Sequence edits to a minibinder against an Emcibacter acetyltransferase

The target is ribosomal-protein-alanine N-acetyltransferase from Emcibacter, possibly a single domain of it.

Target sequence: MTGKDLSFHVCGVETASLLAELHGLGFEHTPERAWSIEEFNTLLAMPGVFGLVAMLGDDPAGFLLVRQVVDEAEILTITVRPDYRRQGLAGRLLGQLKAMLRDGGKTEKLFLEVREDNKAARALYTRQGFEKIGLRENYYSGQNGGALDAILMACTLS

Starting binder sequence: MSYLERAKEIARKYREKVERAKSDDEKIKLLEEFIRESDEVLEEIKDRIKEHDPYTVFIGFMLEIFGKSERGKEKIKREYRRKRERYLRR

Computed backbone of the complex, before any changes:
């Protein structure tokens, strides 16, 4: 930790510009497309969608976007700014989200999808209680023009 | 941005239809029509590499337009699970 206080803030459509900026920074130099402000505006305006931002002091360091549908939830995207990586912030974001969903008492399962080649993220999700439940073939762009599978993972909250 | 624009257009159409609907049964039939239209879009793009899951947009619009009733919510829940399983291999 940098010595700055870590805090978490629930956010909605009012933060679409910030989330798009963070998403752009997080996916810079990756084969994945950064989402536009319009995409964040559309998603954040929908029922059950909210963001969770990790702040180090006054500095937004990362976020996740989540959608709740009745008794299930799905992480739509999660990223940490490059300059704040390797400090466990993604794990802290996941832990905070799980605590919030458990406290809400309505969500039974939490889902996410992850690139097959993202071994660090898959290891993190496994430590956070997620299990692989399937895959989608040729879902993501690969570096050499090929395609990569998406691994679907789930975590039981109740 | 073509699938997002298509989804918004479909949503606009069904907001109007639901506004004129006179019963829950009629709204459920409209939801079934919405689902079929979303399936057509998803089928058209099924082989494209994706960085953003397009079904999440359709589920969001379903919740907005049809999610006020318990029957609508329950059908959307089943559809959410069905769309998650679409093209999924174990």
């Amino acid at each position: 930790m940098t010595g700055k206080d870590l805090s978490f803030h629930v956010c909605g459509v009012e933060t679409a510009s910030l989330l798009a900026e963070l998403h752009g920074l997080g996916f810079e130099h990756t084969p994945e497309r950064a989402w536009s402000i319009e995409e964040f505006n559309t998603l954040l305006a929908m029922p059950g969608v909210f963001g969770l931002v990790a702040m180090l002091g006054d500095d937004p360091a990362g976020f996740l976007l989540v959608r709740q549908v009745v008794d299930e939830a799905e992480i739509l995207t999660i990223t940490v700014r490059p300059d704040y990586r390797r400090q466990g912030l993604a794990g802290r974001l996941l832990g905070q989200l799980k605590a919030m969903l458990r406290d809400g008492g309505k969500t039974e399962k939490l889902f996410l999808e992850v690139r097959e080649d993202n071994k660090a993220a898959r290891a993190l999700y496994t430590r956070q209680g997620f299990e692989k439940i399937g895959l989608r073939e040729n879902y993501y762009s690969g570096q050499n023009g090929g395609a990569l599978d998406a691994i679907l993972m789930a975590c039981t909250l109740s | 941005m073509s699938y997002l624009e298509r989804a918004k257009e479909i949503a606009r159409k069904y907001r109007e239809k639901v506004e004129r609907a006179k019963s829950d049964d009629e709204k459920i039939k409209l939801l079934e029509e919405f689902i079929r239209e979303s399936d057509e879009v998803l089928e058209e793009i099924k082989d494209r590499i994706k960085e953003h899951d397009p079904y999440t947009v359709f589920i969001g619009f379903m919740l907005e337009i049809f999610g006020k009733s318990e029957r609508g919510k329950e059908k959307i829940k089943r559809e959410y699970r069905r769309k998650r399983e679409r093209y999924l291999r174990r």

Nothing here has been tested at the bench, so all structures and all effects on binding are computed predictions.

1. The first variant applies E51->D to the starting binder, which serves as the baseline. Binder E51 lies in the loop before helix 3 and rests against target E32 and R33. The edit is predicted to be damaging and is not kept. D51 forms a salt bridge with target R33 and touches W35, but it also sits near the negatively charged target E39. That repulsion may outweigh the new ion pair in this setting.

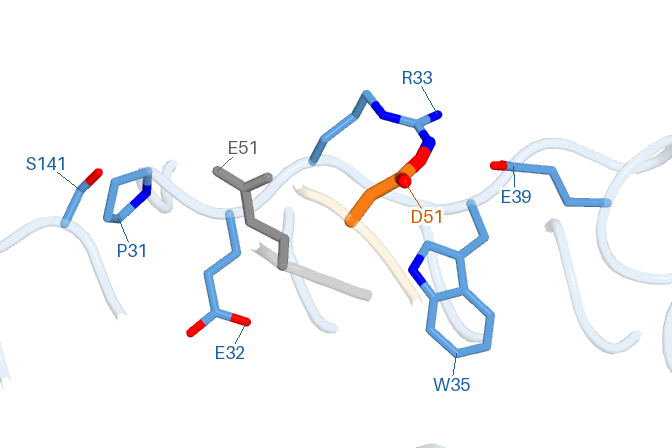
E51->D near target E32, R33, W35 and E39, with the old side chain in gray, the new one in orange and target residues in blue. Only one of the repeated predictions is pictured each time, with dashes for its possible hydrogen bonds; the text counts only contacts that most of the models share.

2. This variant combines H52->I and T56->S in helix 3 with Y80->L in helix 4. H52 lies against target W35, T56 hydrogen-bonds to target R67 and touches L76, and Y80 hydrogen-bonds to target R67 and E74 while contacting V69. By the score the combination is inferior, and the baseline stands. I52 trades W35 for a backbone hydrogen bond to target Y139, S56 keeps only the backbone bond to R67, and L80 keeps only V69. The thinner contact around target R67 may be responsible, but no single edit can be blamed.

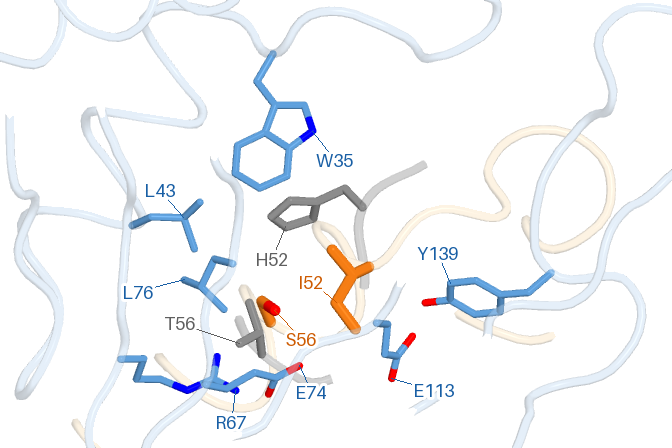
H52->I and T56->S with target W35, R67, L76 and Y139.

3. K8->R alters a helix 1 residue that only grazes target T42. The variant is inferior by the score and is discarded. R8 keeps the positive charge but makes no lasting contact with the target. So small a change at the interface does not explain the result.

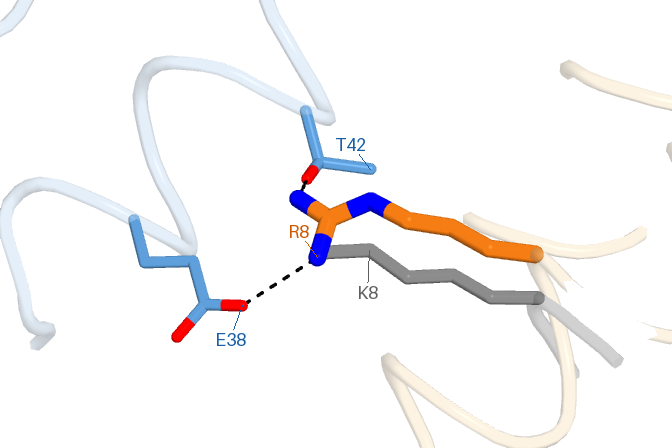
K8->R beside target E38 and T42.

4. R84->L replaces a helix 4 arginine that forms a salt bridge with target E72, lies against F111 and L152, and has a backbone hydrogen bond with R136. The edit is predicted to be severely damaging and is dropped. The variant cannot be placed on the target with confidence. Arginine offers both a long aliphatic stem for the hydrophobic residues and a charged tip for the acid, so leucine probably fails by supplying only the nonpolar part.

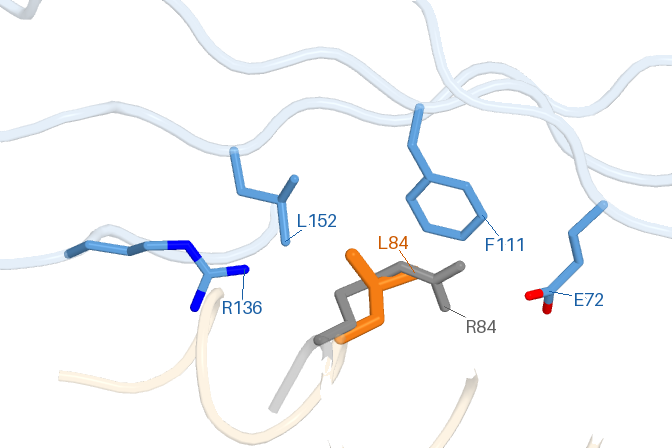
R84->L, with the variant laid onto the earlier design's pose, near target E72, F111, R136 and L152.

5. The next variant joins E51->D in the loop with T56->S and V57->I in helix 3. In the baseline, E51 touches target E32 and R33, T56 engages target R67 and L76, and V57 contacts target M46. The set is predicted to be advantageous and becomes the baseline. D51 pairs with target R33 and makes a backbone hydrogen bond to Y139, this time without the close approach to E39. S56 retains L76 and the backbone bond to R67. I57, one carbon larger than valine, spans T42, L43 and M46 on the target helix, and binder Y3 and L4 gain contacts with target E39 and E38. Fuller hydrophobic packing by I57 is a plausible cause, although the edit is not tested alone. The other two edits both appeared in inferior variants, so their value may depend on their neighbors.

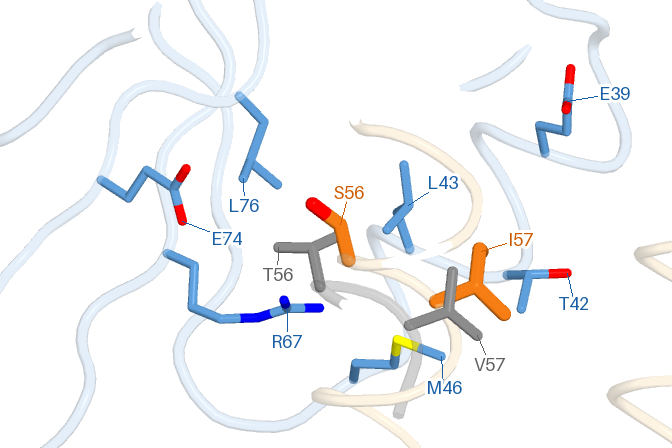
T56->S and V57->I with target T42, L43, M46, R67 and L76.

6. K50->M, F61->L and L88->Y are applied together. Loop residue K50 lies against target Y139 and Y140, F61 in helix 3 covers target T42 and M46, and L88 in helix 4 touches target I133. The variant scores as inferior, and none of its edits is retained. Y88 hydrogen-bonds to target E113 and reaches L135, R136 and L152. However, M50 only brushes the two tyrosines, the smaller L61 loses T42, and binder Y3 lets go of target E39. These losses may outweigh the additions at position 88, though the effects cannot be separated.

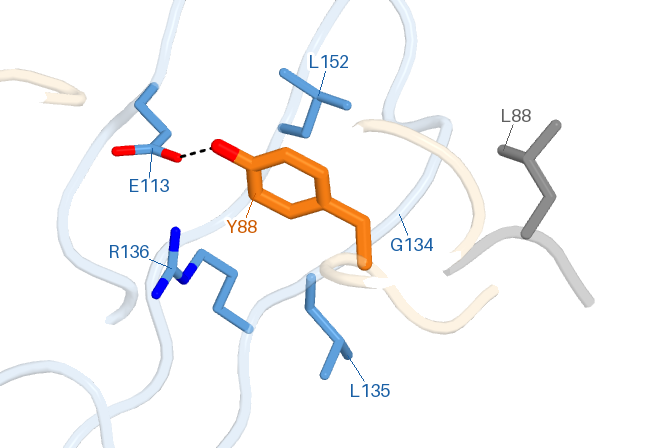
L88->Y, with the old binder laid onto the new pose, near target E113, L135, R136 and L152.

7. D53->A changes a residue at the start of helix 3 that forms a salt bridge with target R33, touches W35 and lies close to E39. The predicted advantage is large, and the edit enters the baseline. A53 keeps the contact with W35, while binder D51 now packs against and hydrogen-bonds to the same tryptophan. Removing a carboxylate next to target E39 probably relieves repulsion. Giving up the salt bridge may cost little because D51 already pairs with R33.

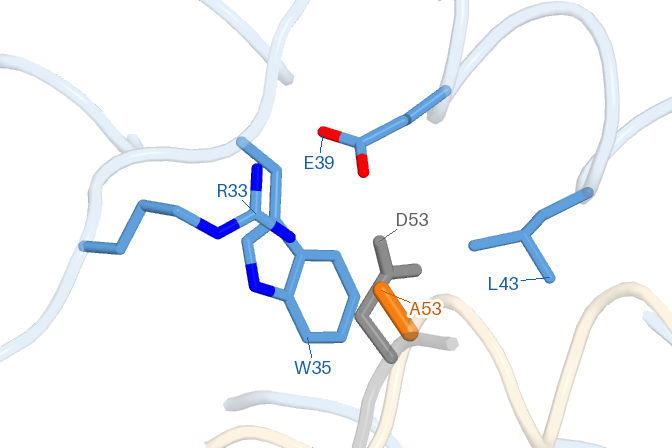
D53->A among target R33, W35, E39 and L43.

8. Y80->M replaces the helix 4 tyrosine that contacts target V69 and hydrogen-bonds to E74. This variant is superior by the score and is carried forward. M80 keeps V69 without the hydrogen bond, and binder K73 and K77 gain contacts with target V70 and E72, respectively. A flexible nonpolar side chain may let helix 4 settle more closely on this strand and loop. Leucine also kept V69 in variant 2, but the accompanying edits prevent a direct comparison.

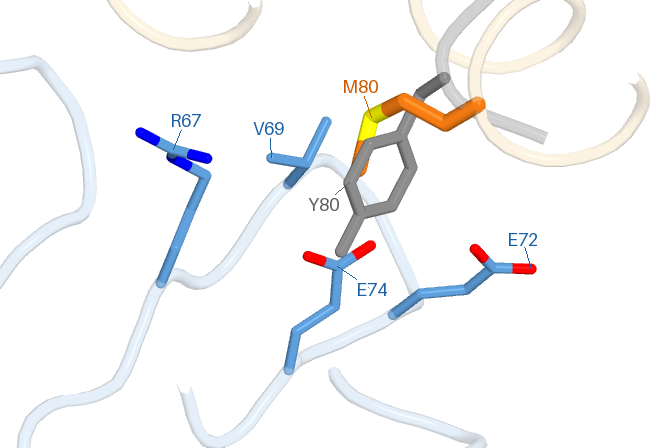
Y80->M beside target R67, V69, E72 and E74.

9. R84->E reverses the charge of a binder residue that now forms salt bridges with both target E72 and E74 and lies against F111 and L152. The variant is far inferior by the score, leaving the baseline unchanged. E84 loses both bridges and makes only glancing contact with L152. A carboxylate is likely repelled by the two target acids. Together with the leucine variant, this suggests that the site needs a long, positively charged side chain.

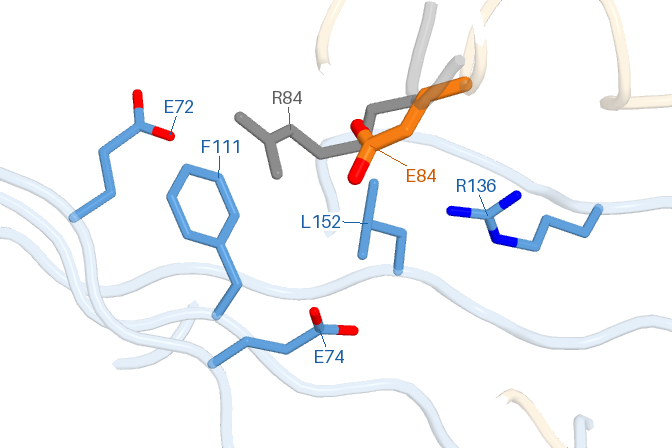
R84->E with target E72, E74, F111 and L152.

10. R81->K exchanges one basic residue for another in helix 4, where R81 forms a salt bridge with target E72. The edit is predicted to be tolerated, with essentially no change, and the baseline keeps arginine. K81 has no persistent target contact, while binder H52 gains contacts with target W35 and E113. This bridge seems to matter less than those of binder R84, which also engages E72.

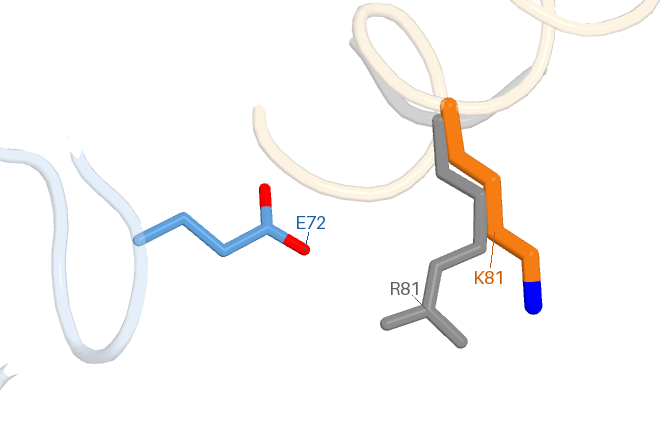
R81->K near target E72.

11. This variant carries L63->I in helix 3, with R81->Y and Y87->M in helix 4. L63 contacts target P47 and V69, R81 pairs with target E72, and Y87 lies against target R136. Heavy damage is predicted, and the set is rejected. I63 and M87 keep their predecessors' partners, but Y81 finds no stable one. The binder shifts on the target, Y3 loses target E39, and D51 moves near that acid and loses its hydrogen bond to W35. Since lysine was tolerated at 81, the missing bridge alone is an unlikely explanation. Lost positive charge or altered helix packing could contribute.

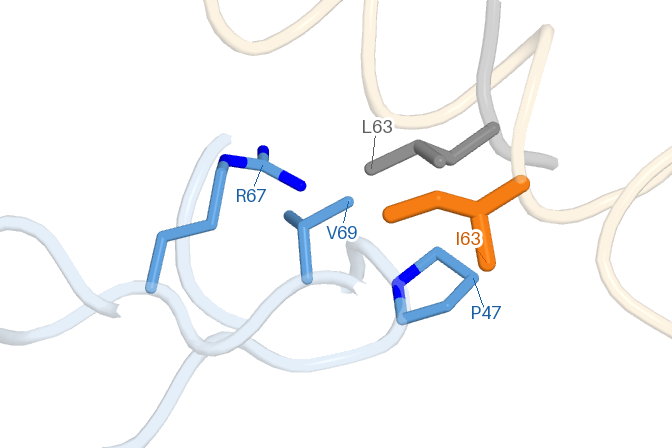
L63->I with target P47, R67 and V69.

12. Y87->Q puts a smaller polar residue near the end of helix 4, where the tyrosine rests on target R136. The score shows no real difference, so the edit counts as tolerated but is not adopted. Q87 touches target L152 instead, and binder H52 gains contact with target L76. The aromatic ring appears dispensable, perhaps because one modest contact replaces another.

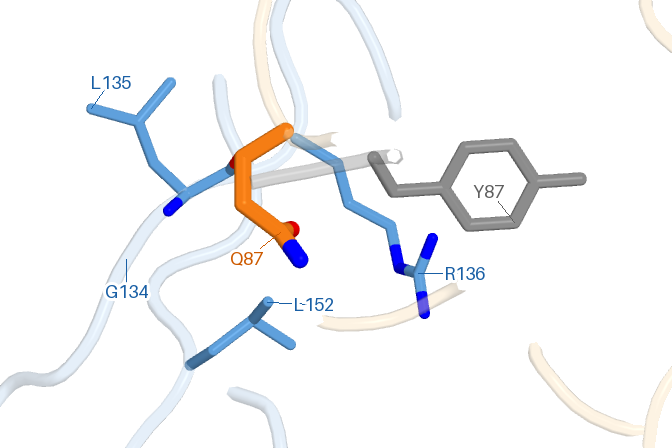
Y87->Q near target L135, R136 and L152.

13. K50->G and D51->E in the loop are combined with G60->A in helix 3. K50 lies on target Y139 and Y140, D51 engages target R33, W35 and Y139, and G60 sits just within reach of target M46, P47 and R67. The variant proves far inferior by the score and is set aside. G50 has no steady partner, and E51 retains only a faint contact with Y139. A60 touches target M46, while binder I57 loses M46 and L63 loses target P47. Both the loss of loop contacts and crowding at position 60 are plausible causes.

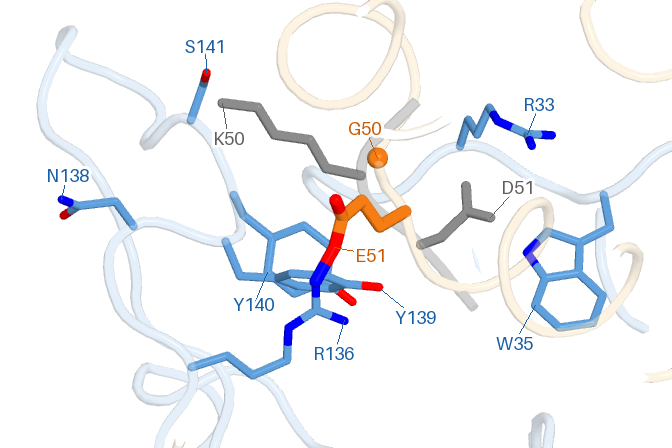
D51->E and K50->G with target R33, W35, Y139 and Y140.

14. S56->E lengthens and charges a helix 3 residue that touches target L76 and makes a backbone hydrogen bond with R67. The edit is predicted to be strongly damaging, and serine stays. E56 forms a salt bridge with target R67 and packs against L43 and L76, but the backbone bond is gone and binder D51 loses its packing on target W35. The site probably suits a small, neutral residue such as serine or threonine. Placing a charge between two leucines may cost more than the ion pair returns.

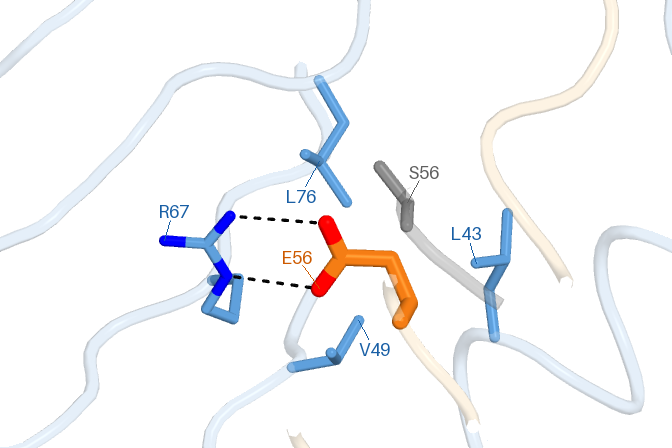
S56->E among target L43, V49, R67 and L76.

15. G60->A is applied alone, adding a methyl group where helix 3 passes target M46, P47 and R67 with only slight contact. The predicted damage is large, and the baseline keeps glycine. A60 presses on target P47, the binder shifts, and binder Y3 and L4 both lose target E39. Glycine probably permits a close approach that even alanine obstructs. This edit could by itself account for much of the decline in variant 13.

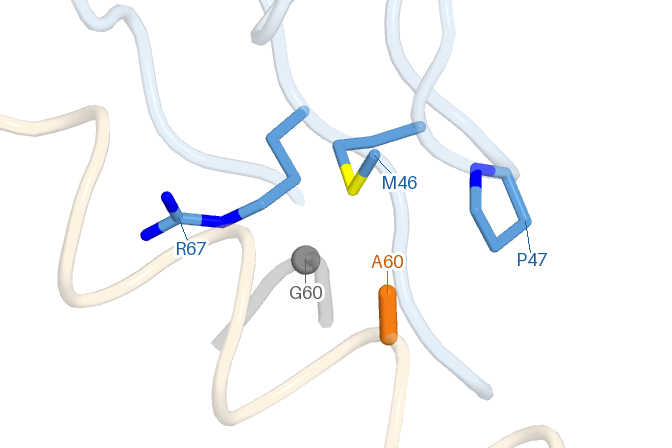
G60->A against target M46, P47 and R67.

The best design overall is variant 8, which carries E51->D, D53->A, T56->S, V57->I and Y80->M. It is far superior to the starting binder by the score, and its interface is predicted with confidence.

Final binder sequence: MSYLERAKEIARKYREKVERAKSDDEKIKLLEEFIRESDEVLEEIKDRIKDHAPYSIFIGFMLEIFGKSERGKEKIKREMRRKRERYLRR

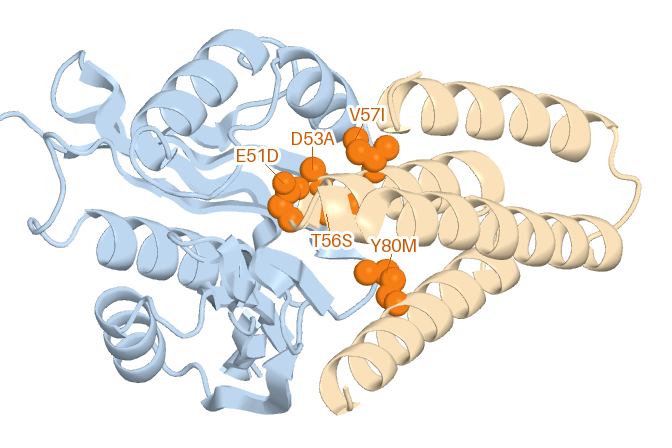
The final complex, with the target in pale blue, the binder in pale orange and side chains that differ from the start as orange spheres.

The predictions favor a binder whose helix 3 lies close against the target. That calls for glycine at 60, a small neutral residue at 56 beside target R67 and L76, and hydrophobic side chains such as I57, F61 and L63 over target T42, L43, M46 and P47. In the preceding loop, the favored design has K50 on target Y139 and Y140 and a short acid at 51 for target R33 and W35, followed by an uncharged alanine at 53. Binder Y3 and L4 cover the target helix around E39.

On helix 4, the predictions favor arginine at 84, which reaches target E72 and E74 across F111 and L152, and methionine over tyrosine at 80 against target V69. Positions 81 and 87 each accept at least one substitute. The features to avoid are an acid close to target E39, added bulk at 60, a long charged residue at 56 and loss of the positive charge at 84, even where the change brings a new salt bridge or packing contact.